Binder design against a DUF3800 domain-containing protein

The site on this DUF3800 domain-containing protein from the Patescibacteria group poses a problem of mixed chemistry. Its helices expose aliphatic and aromatic side chains, while polar and charged groups lie among them and on the adjoining loops. A binder must cover the nonpolar surface without stranding groups that would otherwise hydrogen bond to water. Every structure and conclusion about binding presented here comes from computational prediction, not measurement.

Target sequence: MGVKKQKLYAYVDESGQDTRGEIFLVSVIVVGNQRDKLRKLLRQIEKESGKANRKWTRTARSRREAYIRRILESKKFIGLLHAAHYLHSRYYMDLTVLTTAWAILGHASQSYQATVYVDGLNQSQRDHFTRGLRSLHVKAQRARGLTDEADEFIRLADAVAGFVRDGIEGDDLMKPLYRKAMREKIIVSRN

Starting binder: MEFSDEIGEFIKKIDYKDFEKGLEKAHEALIKYGKENGASDEEIKLFLKFLVMLHELIAKAKKRQ

This is the structural model for those sequences.
């Protein structure tokens, strides 16, 4: 009875709480044994696009385009980028937990363990988030804090959320790219 | 504020032999919980969709190698 334990890594970003419930976005990047190779590719994409380690909102529009085009065109991220947006709800923790569970369970095999990284939550909130995931029967380790300054995958999660919001809001440059990403399921959407 | 806990409890309790009946009970309980917590009809519908979806994903994960 050999059960291989699949190792999954989830990188979570949430945004939109400043809108007070008008829109809330959750982005989850799920990677497995390809994590190290994809991290190297992300570093290359960040350098080539000129985005560097900036948040999406602080990145010039041309550099946003260069970055996201490379992500979408590489084929290496297909199925790994998960996004959801929620209108007219302030159940932020529940939505973050449910969206993260959805993303992880979509990749999970019979025997897996998930390491979860999240930006923007303090320790008490991370413990709440962990309990929520475990209540949903996700085999998650205690969620760890990780900032976008420190990690390429957290920066990717931030960029996916920003890109999705730009696309929904009808940005002339991002909307056609967003529609292509959704049609081709390069970004897996809960919506 | 604890819809994820309520969903998790229902997933745990749903009997595969009586899945349709268990799901009906979960729907009724989640609707009651949502109304007691001031959730909108749209929010309750969203959480019900999560219940069904997550149950299916957990079942699929158990069958993958």

The binder is a 65-residue miniprotein that meets the target mainly through its first and third helices. Each round edits the best design so far, called the reference, and is compared with it.

1. The predicted effect of G to F at position 8 and K to S at position 62 is a large reduction in binding. In helix 1, the G8 backbone hydrogen bonds to target H137, whereas F8 lies against target G132 and S135, and two neighbouring hydrogen bonds disappear. Position 62 only grazes target Q110 either way. The ring may displace the helix, although the edits are not separated.

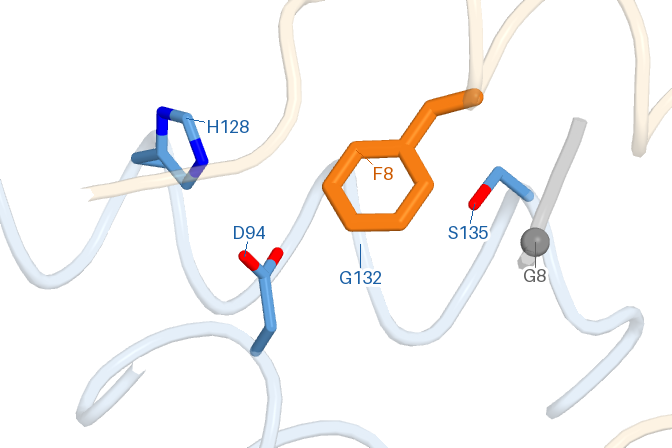
G to F at position 8 near target G132 and S135, with the old binder overlaid on the new pose, the old side chain gray, the new orange and target residues blue. Throughout, dashed lines are the polar contacts of just the one model drawn; only those that persist from model to model count as bonds in the text.

2. The binder carrying E to D at position 43 is predicted to underperform the reference by far. This helix 3 residue keeps its hydrogen bond to target S89 and its contact with target Y91, but no longer rests against S89. Helix 1 also loses hydrogen bonds to target S135 and H137. Since the charge is unchanged, reach probably matters.

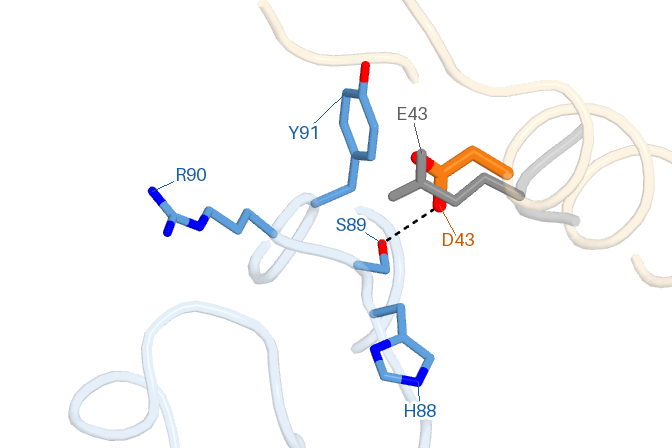
E to D at position 43 beside target S89 and Y91.

3. With S to T at position 4, the modelled grip is tighter than before. Both residues hydrogen bond to target D94 through backbone and side chain, but T4 trades contacts with target V97 and L98 for G132 while retaining L136. The added methyl plausibly improves the fit of helix 1 without sacrificing the hydroxyl. This design becomes the reference.

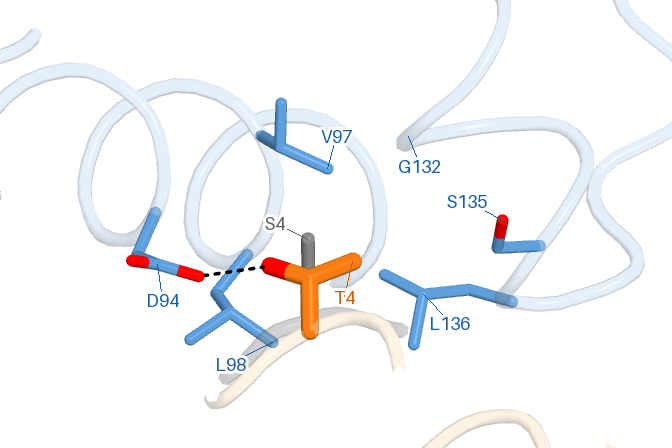
S to T at position 4 among target D94, G132 and L136.

4. Combining L to E at position 57 with A to I at position 61 does not move predicted binding appreciably. In helix 3, E57 gives up the leucine's packing against target W102 and L105, while I61 reaches L105 but loses a backbone hydrogen bond to target Q110. A gain may offset a loss, and neither edit is kept.

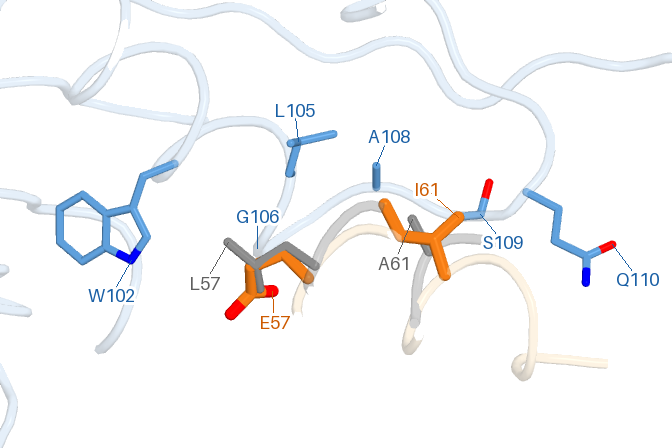
L to E at position 57 and A to I at position 61 near target W102, L105 and Q110.

5. The computed effect of A to I at position 39 is a large reduction in binding. This loop residue touches target Y91 in both forms, but the backbone hydrogen bond from binder N37 to Y91 is lost. A branched side chain probably crowds a turn that must approach the tyrosine closely.

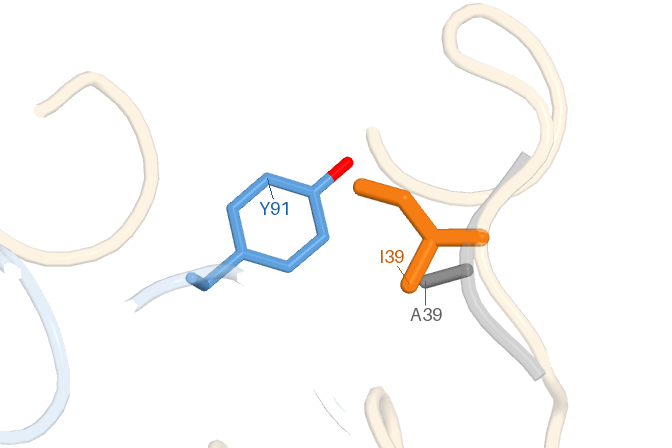
A to I at position 39 beside target Y91.

6. The binder carrying F to R at position 3 and M to F at position 53 falls far below the reference in predicted binding. In the reference, F3 lies against target Y91 and D94, and M53 against target W102 and R190. The variant cannot be placed reliably, so its contacts offer no explanation and neither edit can be singled out.

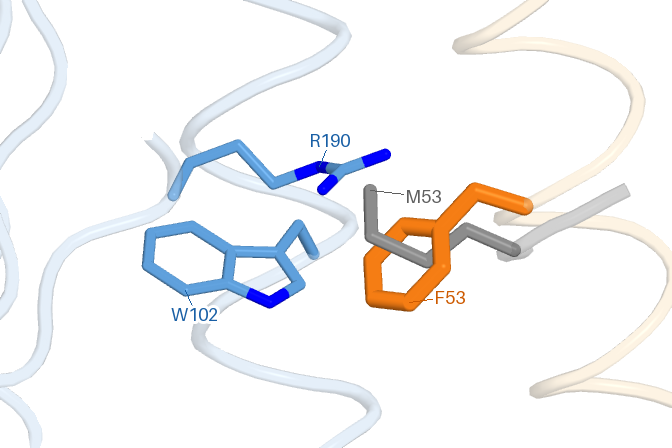
M to F at position 53 with target W102 and R190.

7. With M to H at position 1 and G to Y at position 8, the modelled grip is much looser. The first residue moves from a patch around target V97 to target R90 and Y91. Y8 exchanges the hydrogen bond to target H137 for one to target D94, which binder T4 releases. As in round 1, a ring at position 8 accompanies a rearranged helix 1, suggesting that space there is limited.

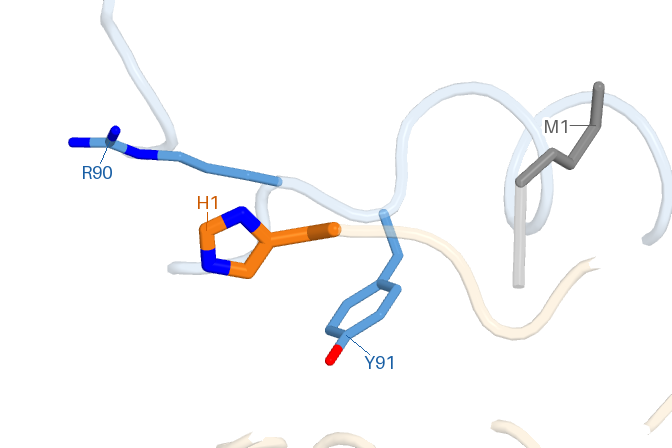
M to H at position 1 near target R90 and Y91, with the old binder overlaid on the new pose.

8. Pairing K to L at position 12 with F to E at position 47 severely impairs predicted binding, and no dependable model of the complex emerges. In the reference, K12 touches target H137, while F47 in helix 3 nestles among target Y91, D94, L95 and L98. A carboxylate beside leucines and an aspartate should be costly, though this pair cannot establish that.

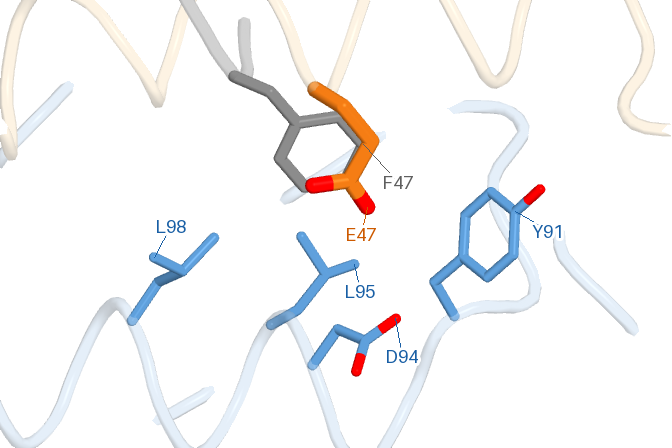
F to E at position 47 among target Y91, D94, L95 and L98.

9. The predicted effect of M to T at position 1 is neutral. The methionine touches target M93, D94, V97, H128 and G132, whereas threonine makes no lasting contact. These terminal interactions apparently contribute little, perhaps because the chain end is mobile. The reference stands.

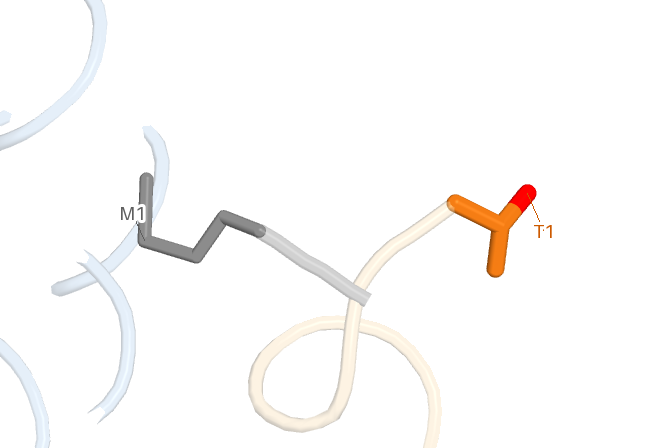
M to T at position 1, with the old binder overlaid on the new pose and no target residue near enough to draw.

10. The binder carrying I to L at position 11 and M to G at position 53 is predicted to outperform the reference. Residue 11, in helix 1, shifts from target H137 to L136, a natural nonpolar partner, while G53 abandons the contacts with target W102 and R190. Better leucine packing or relief of crowding could be responsible. Both edits enter the reference.

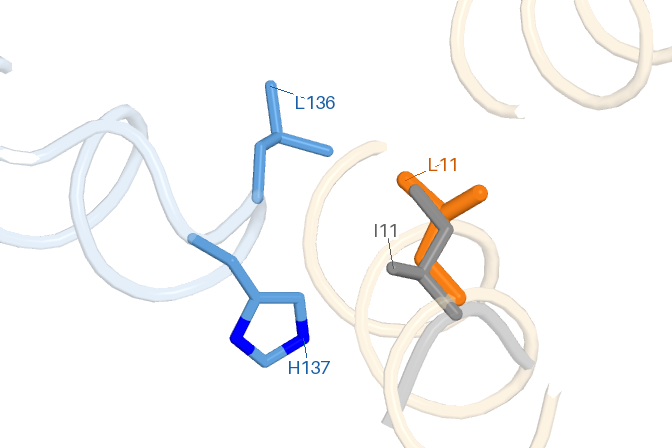
I to L at position 11 beside target L136 and H137.

11. With F to I at position 3, the modelled grip is looser than before. I3 still touches target D94 but loses the backbone hydrogen bond to it and the contact with target Y91, and binder T4 shifts towards target V97 and L98. The phenyl ring appears to seat the start of helix 1 better than a branched chain does.

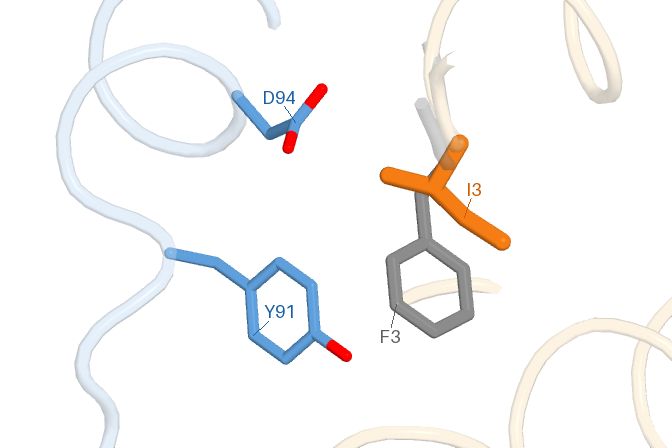
F to I at position 3 beside target Y91 and D94.

12. Changing L to F at position 57 greatly impairs predicted binding. F57 retains target L105 but loses W102, and further along helix 3, I58 and A61 lose their hold on target L105, A108 and Q110. Because glutamate is tolerated here in round 4, albeit with a second edit, the ring's bulk is a likelier cause than the lost tryptophan contact.

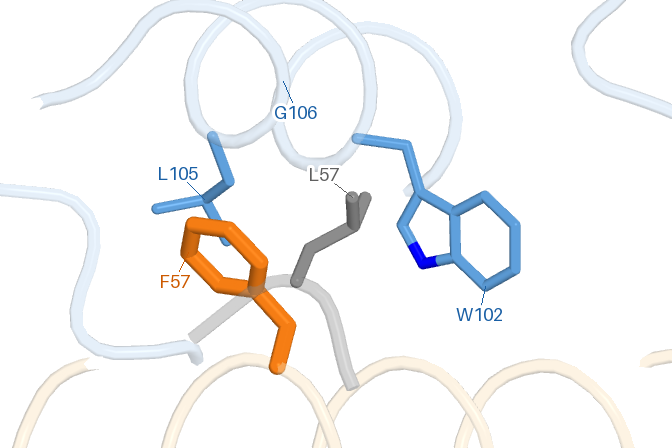
L to F at position 57 near target W102 and L105.

13. The computed effect of K to L at position 12 and G to E at position 53 is neutral. L12 touches target H137 as lysine does, and E53 forms a salt bridge with target R190. Tolerance of L12 here points towards the glutamate at position 47 as the difficulty in round 8. Neither edit is kept.

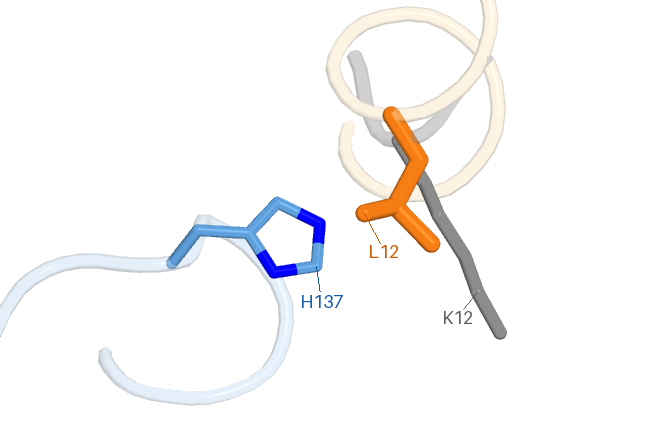
K to L at position 12 beside target H137.

14. The binder carrying R to Q at position 64 is predicted to underperform the reference. Near the C-terminus, R64 hydrogen bonds to the backbones of target A108 and Q110 and lies along S109. Q64 only skims this loop, and binder A61 also lets go of it. The long arginine seems to fasten the end of helix 3.

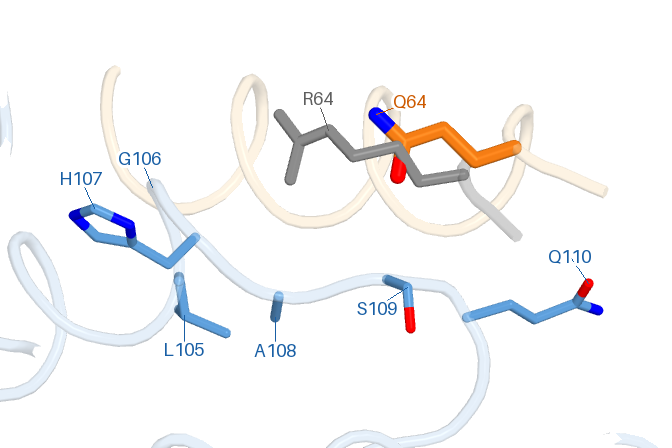
R to Q at position 64 near target A108, S109 and Q110.

15. With G to E at position 53 alone, the modelled grip is about as tight as before. Unlike glycine, E53 hydrogen bonds to target W102, rests against it and pairs with target R190. The cost of stripping water from these groups may cancel the gain, and G53 stays.

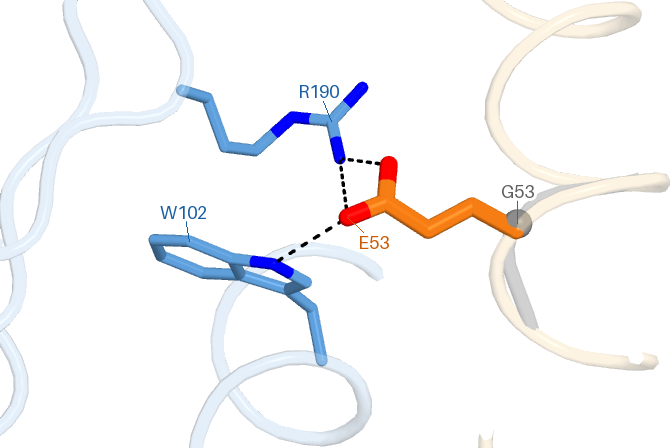
G to E at position 53 beside target W102 and R190.

16. Combining F to I at position 3 with K to Q at position 49 impairs predicted binding. I3 touches target Y91 this time but again lacks the backbone hydrogen bond to target D94, and binder F47 loses target D94 and L95. Position 49, in helix 3, remains marginal to target R190. Given round 11, the isoleucine probably suffices to explain the decline.

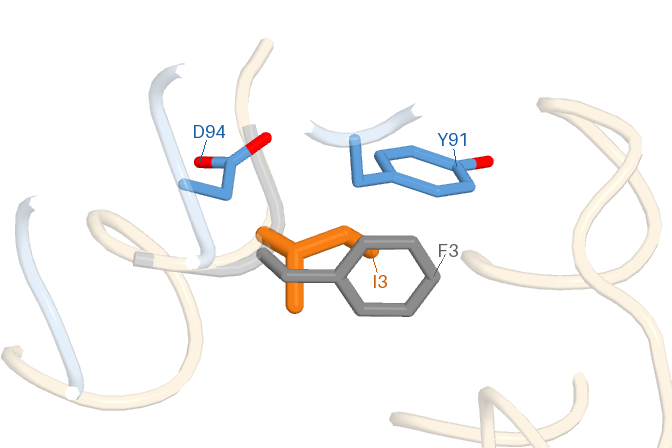
F to I at position 3 with target Y91 and D94.

17. The predicted effect of K to I at position 12 and L to M at position 54 is a reduction in binding. I12 preserves the contact with target H137. M54 keeps target A101 and W102 but loses L136, while its helix 3 neighbours F50 and I58 lose target T99 and L105. Methionine may fill this hollow less well, although neither edit is tested alone.

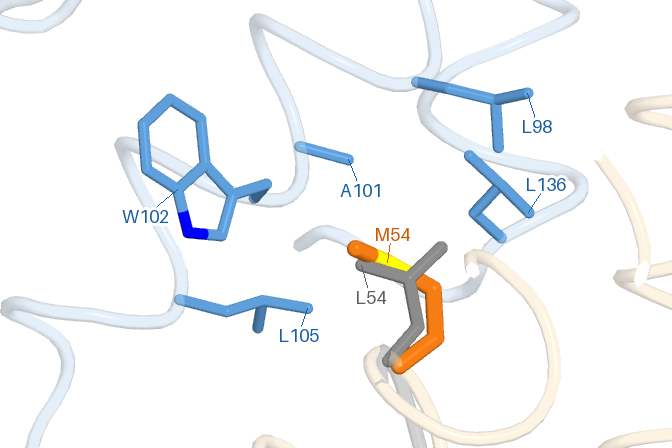
L to M at position 54 among target A101, W102 and L136.

The best design is the reference from round 10, which differs from the start by T4, L11 and G53. It has a confidently modelled interface and is predicted to bind better than the starting binder.

Final binder: MEFTDEIGEFLKKIDYKDFEKGLEKAHEALIKYGKENGASDEEIKLFLKFLVGLHELIAKAKKRQ

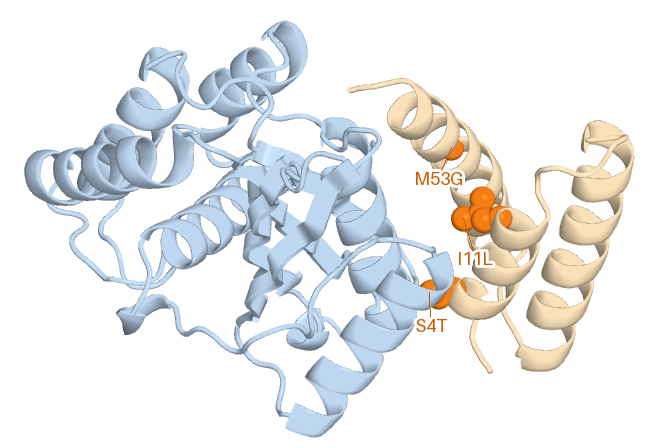
The final complex, with the target pale blue, the binder pale orange and side chains that differ from the start as orange spheres.

For this target, the predictions favor a nonpolar core with closely fitted polar anchors. Binder F47, F50, L54 and L57 cover the surface around target L98, W102 and L105, while I7 and L11 meet target L136. Near target D94, the preference is for phenylalanine at position 3 and threonine at position 4. Full-length E43 and R64 hold the flanking target loops, and small residues at positions 8 and 39 appear to permit backbone hydrogen bonds to target H137 and Y91. Positions 1, 12 and 53 allow some variation, and a salt bridge to target R190 brings no predicted gain. The models argue against extra bulk at position 39, a ring at 57 and shorter side chains at 43 and 64, and, on the weaker evidence of paired edits, against rings at 8 and negative charge at 47.